# Substitutions in an antibody Fv against an ABC transporter ATPase

The target is an ABC transporter ATPase from Bacteroidota, possibly a single domain: MFPTLTGNGRIWIYVANRPLTETESLTIQERLSVFCENWAAHGNQLTAEFVIFHNQLLVLGVDEEVEAASGCSIDQTSAIFRQIDKEMNLDLFNRMNLAFLDEDKVRLVQLPEITQAFRVGIIHPQSTFLDNTIGVLSDLRIRWQVPFEKSWAFKRVKSLESS

Starting Fv, with VH and VL each numbered sequentially: VH: EVQLQESGAELMKPGASVKISCKATGYTLTDDDIEWIKQRPGHSLEWIGEIYPDIGLGYYNEKVKGKVTFTADASSNTAYMQLSSLTSEDSAVYYCARDDDDSDYWGQGTTLTVSS VL: DIELTQSPATLSVTPGDSVSLSCRASQSVDNFLHWYQQKSHESPRLLIKYAKKSVSGIPSRFSGSGSGTDFTLSINSVETEDFGVYFCQQDFKLPYTFGGGTKLDIK

Folding the sequences together gives this model.
């Protein structure tokens, strides 16, 4: 992922509350491609890429080896994603939406409902958890997808007797 | 032994803001989530939401969106709930509670009275 | 929101009677239904967790049954310390909700 970026590249991961429509996906990809082409800090072009993963995860990366993103340039990332969120109702800024990968489809569980999802069998210890708190490309390449039992989220499951 | 100690009763005027504290003893606050519950006199209990103190995230009942903010301070082992723009509808007892694997622990309750 | 309907609203009994309190959910909550007791001017006290599971320190005369949408709290041989208000609570689906309560009065 992001073949033009170094491992120290900064990334942002946003999880849509539902799969994107074909039109939404094309629109978002076009807008973010234009954004990446014009994204600059301190008068210098940033090296950035954008990808949609499993039609539901919006991932933006920037290479900071040549030019580091500024506070103003980082604010621009929030602005474009907030505009998309407002237009399409994707709930992109809800960090309580936890993402699991189930045969190439994204399954969302809200953090407060994690025990319930576990107990009824929607997720299990070996379920693939997508750790969307990752902010560096090298971490994304190594530990984005982890077994649920080894994730920070597994600690939230109440351990009363399972069936 | 696990205990949750809430701050004392509050008498407030409409439009003010108030911050209710919930101090945990007998365990580390960041090890578990804290729930907040409202009870008006003679009424049932209303779930306000919960905070995850280790990651600083709160989930709020839609009914209190924009009214309530949860925070936590790991150094003092204390969770907080702030209510803004107080009205008489906010007059109630407010409980903090810890959702444990085998049991619940409840604070003693904080009585908030909002009157002119 | 999942509505929990408790009946009866008030129940008057003589000590030694056995009673059953009903909680009905507007949709399935699996076994994520819990029972609390609240005495006057006290915090709620957990009695039964996950519909049927006993809580440490709670007298054995309290028991729970049911799953899905229909739940019952049973009190065998009511004692004078049992009067108060009883609430059911679900935490299966957000937002979590409580029932309206059943007041247990001594006749």
């Amino acid at each position: 992922m992001f073949p033009t970026l170094t491992g120290n590249g900064r990334i942002w991961i946003y999880v849509a509350n539902r799969p994107l429509t074909e039109t939404e996906s094309l629109t978002i990809q076009e807008r973010l491609s234009v954004f990446c082409e014009n994204w600059a800090a301190h008068g210098n072009q940033l090296t950035a890429e954008f990808v949609i993963f499993h039609n539901q995860l919006l991932v933006l990366g920037v290479d900071e080896e040549v030019e580091a993103a500024s506070g103003c340039s980082i604010d621009q990332t929030s602005a474009i994603f907030r505009q998309i969120d407002k237009e399409m109702n994707l709930d992109l800024f809800n960090r309580m939406n936890l993402a699991f990968l189930d045969e190439d489809k994204v399954r969302l569980v809200q953090l407060p409902e994690i025990t319930q999802a576990f107990r009824v069998g929607i997720i299990h210890p070996q379920s693939t958890f997508l750790d969307n708190t990752i902010g560096v490309l090298s971490d994304l390449r190594i530990r984005w997808q982890v077994p649920f039992e080894k994730s920070w989220a597994f600690k939230r499951v109440k351990s009363l007797e399972s069936s | 032994e696990v205990q949750l100690q809430e701050s004392g009763a509050e008498l407030m005027k409409p439009g003010a803001s108030v911050k209710i504290s919930c101090k945990a003893t007998g365990y580390t606050l960041t090890d578990d989530d804290i729930e907040w519950i409202k009870q008006r006199p003679g009424h049932s209990l209303e779930w306000i939401g919960e905070i995850y103190p280790d990651i600083g995230l709160g989930y709020y009942n839609e009914k209190v969106k924009g009214k309530v903010t949860f925070t936590a301070d790991a150094s003092s082992n204390t969770a907080y709930m702030q209510l803004s723009s107080l009205t008489s509808e906010d007059s109630a007892v407010y409980y903090c509670a810890r959702d444990d694997d085998d049991s619940d622990y409840w604070g003693q309750g904080t009585t908030l009275t909002v009157s002119s | 929101d999942i509505e929990l309907t408790q009946s009866p609203a008030t129940l008057s009994v003589t000590p030694g009677d056995s009673v059953s309190l009903s909680c009905r959910a507007s949709q399935s909550v699996d076994n994520f239904l819990h029972w609390y007791q609240q005495k006057s001017h006290e915090s709620p006290r957990l009695l039964i967790k996950y519909a049927k599971k006993s809580v440490s320190g709670i007298p054995s005369r309290f028991s729970g049954s049911g799953s899905g949408t229909d739940f019952t709290l049973s009190i065998n041989s009511v004692e004078t310390e049992d009067f108060g208000v009883y609430f059911c609570q679900q935490d299966f689906k957000l937002p979590y909700t409580f029932g309206g309560g059943t007041k247990l009065d001594i006749k």

All structures and binding outcomes here are computed, not measured.

## VL F92N and L94K

Relative to the starting template, VL F92N with L94K seems to leave predicted complex formation unaffected. VL Asn92 gives up packing on target Gln116, while VL Lys94 trades a backbone hydrogen bond with target Glu113 for one with Pro112. The pose shifts, and the template is retained.

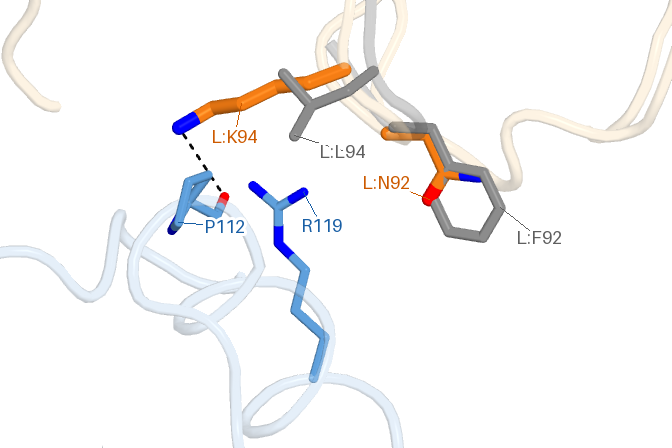
VL L94K and F92N near target Pro112 and Arg119, with the old binder overlaid on the new pose (old side chains gray, new orange, target blue). Here and below, any dashes link polar atoms that lie close in one sampled model; the text goes by what most predictions agree on, which may be fewer bonds.

## VL N31K, F32Y, F92N and L94K

When VL N31K, F32Y, F92N and L94K enter the template, predicted binding improves. In a shifted pose, VL Lys31 forms a salt bridge with target Glu161, where asparagine had no steady contact. VL Tyr32 keeps packing on target Arg119 but leaves Gln116. Comparison with the preceding design suggests that N31K, F32Y or both supply the gain. This design becomes the template.

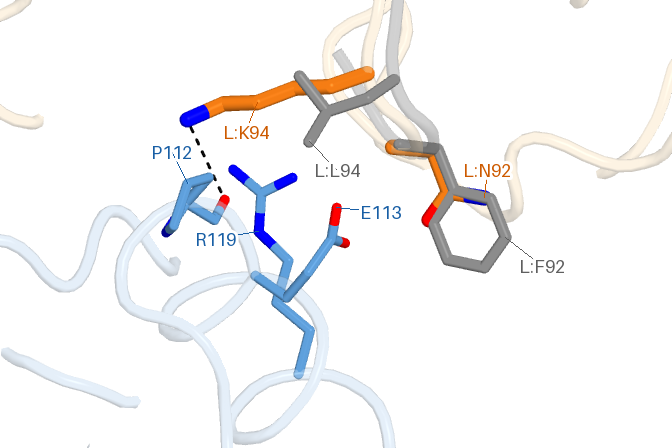
VL L94K and F92N near target Pro112, Glu113 and Arg119, with the old binder overlaid on the new pose.

## VH I55L and D99Y, VL D91Q and K94E

The design combining VH I55L and D99Y with VL D91Q and K94E is predicted to be a much weaker binder than the template. VH Leu55 adds packing on target Trp152, but VH Tyr99 loses target Lys158. VL Gln91 forfeits the salt bridge to target Arg119, and VL Glu94 the hydrogen bond to target Pro112. These polar losses may outweigh the packing.

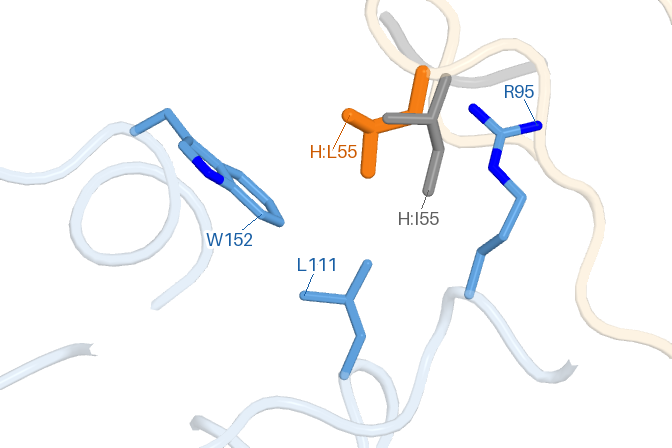
VH I55L near target Arg95, Leu111 and Trp152.

## VH G58I, Y59H and D99Q, VL Y50Q

If VH G58I, Y59H and D99Q and VL Y50Q are introduced, binding is expected to weaken sharply. In the template, VH Tyr59 rests on target Pro112, VH Asp99 on target Lys158, and VL Tyr50 on target Ser159 and Leu160. The design cannot be placed reliably, so its contacts are unknown.

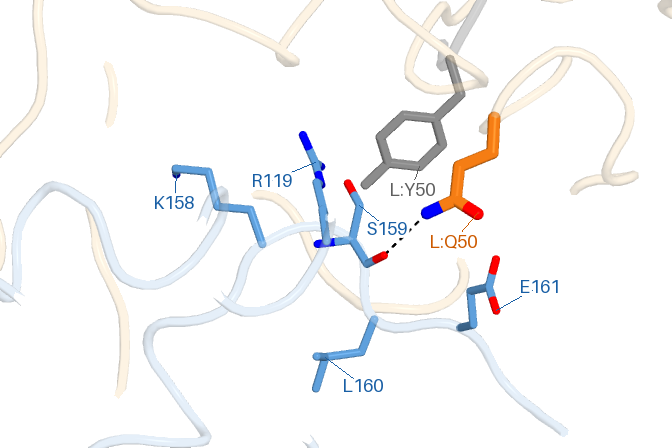
VL Y50Q with target Arg119, Lys158, Ser159, Leu160 and Glu161.

## VH Y52I, VL D91A

The modelled interface after VH Y52I and VL D91A is plausibly far less stable. No dependable pose emerges. Likely causes are removal of the ring covering target Met96, Leu111 and Pro112, of the carboxylate pairing with target Arg119, or both.

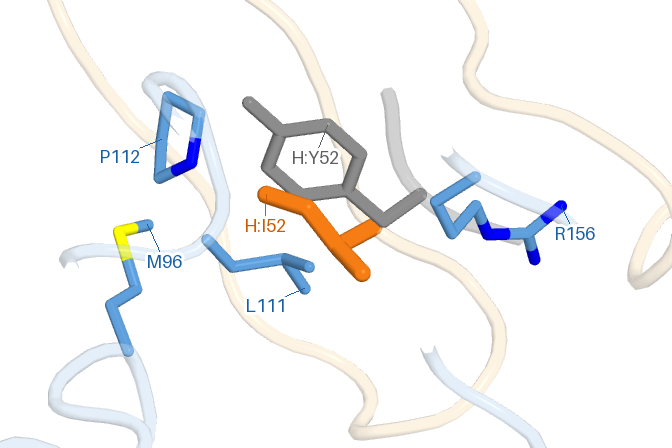
VH Y52I with target Met96, Leu111, Pro112 and Arg156.

## VH I55E and Y59V, VL K53I and K93Y

Relative to the template, VH I55E and Y59V with VL K53I and K93Y seem to strongly disfavor predicted complex formation. VH Glu55 exchanges a backbone hydrogen bond to target Arg95 for packing on Trp152 and a salt bridge with Arg156. VH Val59 still meets target Pro112, and both VL substitutions add packing. Losses elsewhere, including the bridge from VH Asp32 to target Lys158, may matter more.

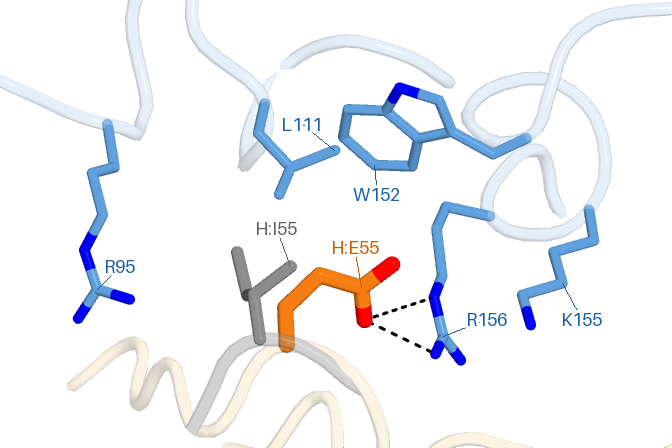
VH I55E near target Arg95, Trp152 and Arg156.

## VH I55L and D99L

When VH I55L and D99L enter the template, predicted binding improves. VH Leu55 keeps the backbone hydrogen bond to target Arg95 and adds packing on Trp152, whose indole suits a hydrophobic partner. VH Leu99 only grazes target Lys158, losing a hydrogen bond, while VH Asp101 gains one to target Ser162. Neither substitution can be credited alone, and both pass into the template.

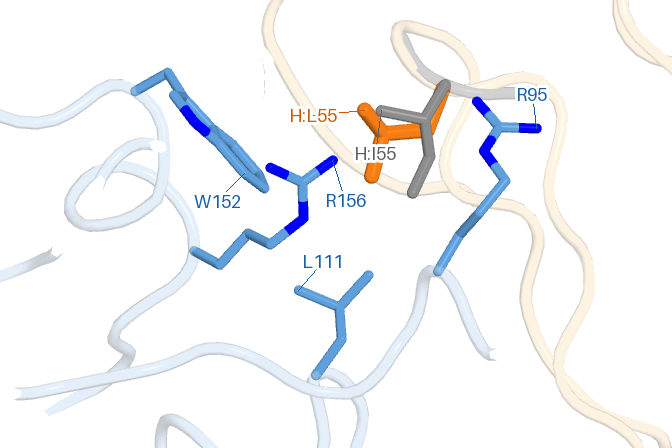
VH I55L near target Arg95, Leu111, Trp152 and Arg156.

## VH D31N and D100T

The VH D31N and D100T design is predicted to bind about as well as the template, which is retained. VH position 31 skims target Lys155 before and after, and VH Thr100 loses only a marginal contact with target Lys158. Both charges appear dispensable.

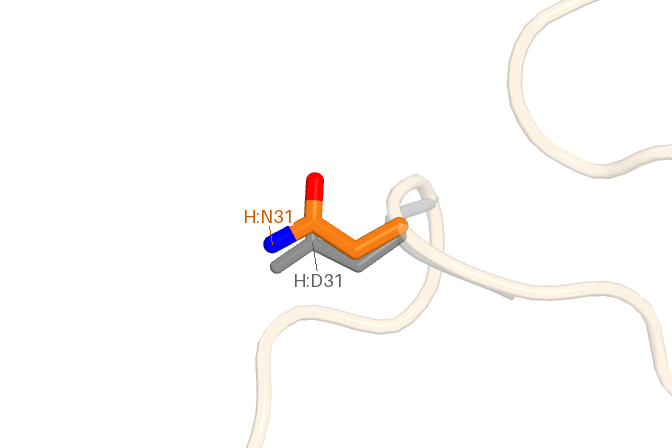
VH D31N, with no target residue close enough to draw.

## VH D101Q, VL N92S, K93L and K94I

If VH D101Q and VL N92S, K93L and K94I are introduced, binding is expected to weaken. VH Gln101 hydrogen-bonds to the target Val157 backbone instead of Ser159 and Ser162. VL Ile94 touches target Pro112 without lysine's hydrogen bond, and VL positions 92 and 93 remain peripheral. The lost bonds may explain the decline.

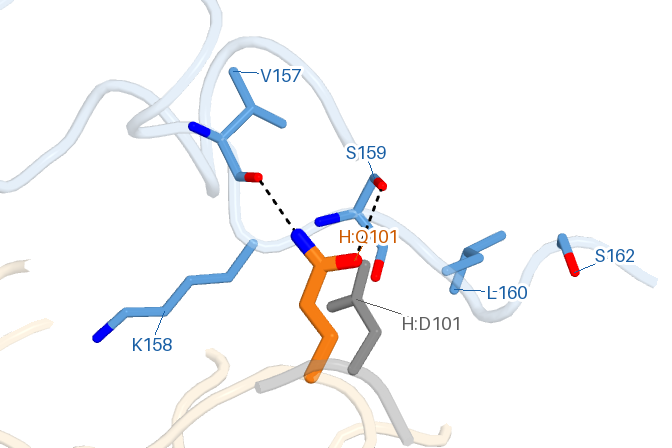
VH D101Q near target Val157, Lys158, Ser159 and Ser162.

## VH T30G and L57I

The modelled interface after VH T30G and L57I is plausibly less stable. Direct contacts do not explain this: VH Gly30 still bonds to target Lys155, and VH Ile57 still lies against target Arg95 and Met96. Elsewhere, VH Tyr52 loses target Met96 and VH Asp101 loses target Ser162.

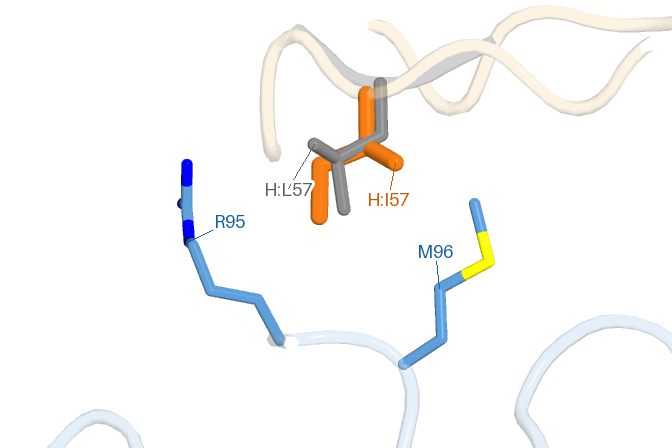
VH L57I near target Arg95 and Met96.

## VH Y52R and L99F

Relative to the template, VH Y52R with L99F seems to strongly disfavor predicted complex formation. The pose is uncertain. Arginine probably suits the nonpolar patch of target Met96, Leu111 and Pro112 less well than tyrosine, though the bulkier VH Phe99 may contribute.

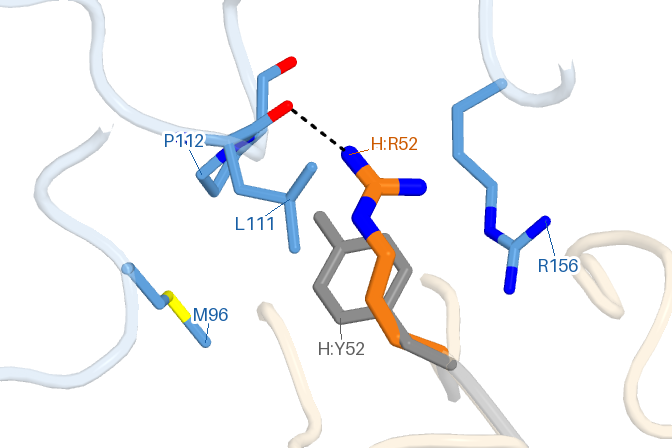
VH Y52R with target Met96, Leu111, Pro112 and Arg156.

## VH G58N, VL Y32R

When VH G58N and VL Y32R enter the template, predicted binding declines steeply. VL Tyr32 lies against target Arg119, which might repel another arginine, while VH Gly58 only brushes target Met96. No reliable pose is available to test this explanation.

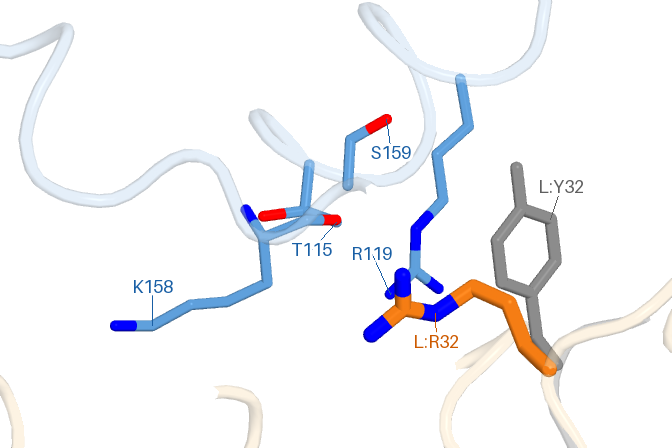
VL Y32R overlaid on the earlier pose, near target Thr115, Arg119, Lys158 and Ser159.

## VH L55I, VL K31N, Y32F and K94L

The design reverting VH L55I and VL K31N, Y32F and K94L is predicted to be a much weaker binder. VH Ile55 loses the hydrogen bond to target Arg95, and VL Leu94 that to target Pro112. VL Asn31 largely releases target Leu160, and VL Phe32 reaches it, apparently without compensating.

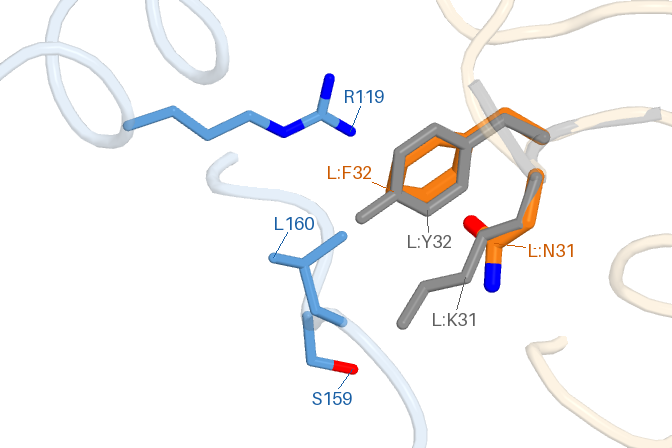
VL Y32F and K31N near target Arg119, Ser159 and Leu160, with the old binder overlaid on the new pose.

## VH L55I, VL K94L

If only VH L55I and VL K94L are introduced, binding is expected to weaken. VH Ile55 loses its hold on target Arg95 and Trp152, and VL Leu94 contacts target Pro112 and Glu113 without hydrogen bonding. The decline is smaller than in the preceding design, again suggesting value in VL Lys31, VL Tyr32 or both.

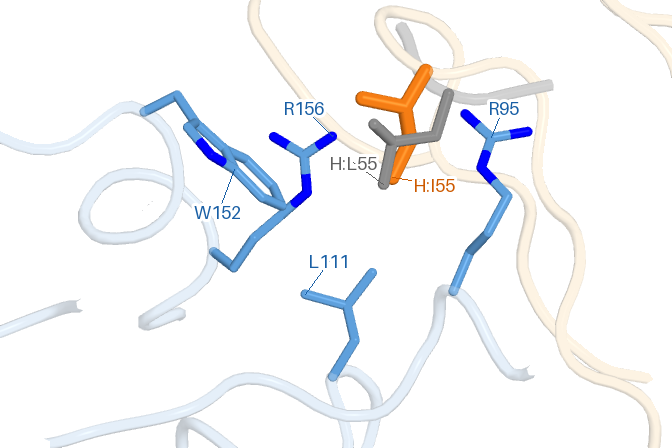
VH L55I near target Arg95, Leu111, Trp152 and Arg156.

## VH L55T, VL N92F

The modelled interface after VH L55T and VL N92F is plausibly far less stable. The smaller, polar VH Thr55 keeps the bond to target Arg95 but leaves Trp152, and VH Asp101 loses target Ser162. New packing of VL Phe92 on target Val120 apparently cannot compensate.

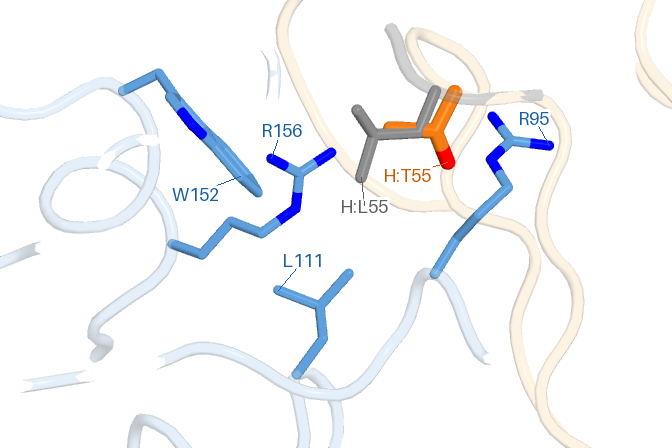
VH L55T near target Arg95, Leu111, Trp152 and Arg156.

## VH D32Y and D33I

Relative to the template, VH D32Y with D33I seems to strongly disfavor predicted complex formation. VH Tyr32 loses the salt bridge to target Lys158, and VH Ile33 touches target Arg156 without pairing with its charge. This basic stretch appears to need acidic partners.

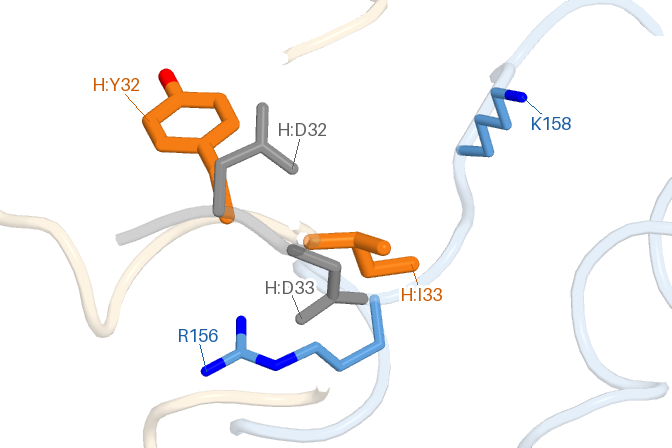
VH D33I and D32Y near target Arg156 and Lys158.

## VH I55L and D99L with VL N31K, F32Y, F92N and L94K

The best design overall carries these substitutions and is predicted to bind far better than the starting Fv: VH: EVQLQESGAELMKPGASVKISCKATGYTLTDDDIEWIKQRPGHSLEWIGEIYPDLGLGYYNEKVKGKVTFTADASSNTAYMQLSSLTSEDSAVYYCARLDDDSDYWGQGTTLTVSS VL: DIELTQSPATLSVTPGDSVSLSCRASQSVDKYLHWYQQKSHESPRLLIKYAKKSVSGIPSRFSGSGSGTDFTLSINSVETEDFGVYFCQQDNKKPYTFGGGTKLDIK

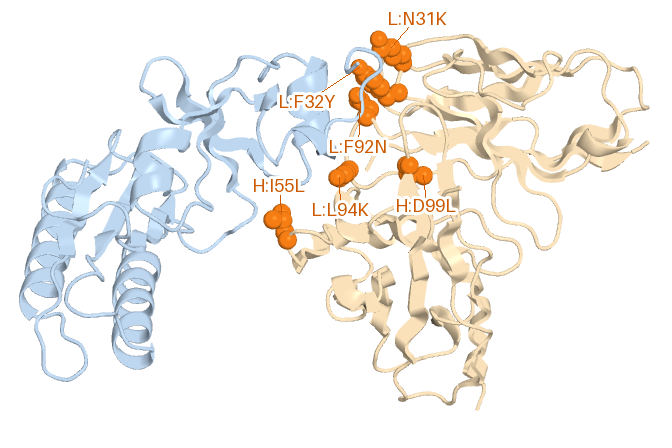
The final complex, with the target pale blue, the binder pale orange and substituted side chains as orange spheres.

The predictions favor a binder that meets the target's basic residues with acids: VH Asp32 for Lys158, VH Asp33 for Arg156, VH Asp54 for Lys155 and Arg156, and VL Asp91 for Arg119. The target's nonpolar Met96, Leu111, Pro112 and Trp152 are best served by aromatic rings at VH 52 and 59 and leucines at VH 55 and 57. VL Lys31, Tyr32 and Tyr50 cover the region of target Arg119 and Leu160, while VH Asp101 and VL Lys94 supply hydrogen bonds.

The predictions disfavor designs that remove the paired acids, replace interface tyrosines with arginine or smaller residues, make VH 55 polar, or put a ring at VH 99. Because the substitutions come in groups, each preference for a single position remains an inference.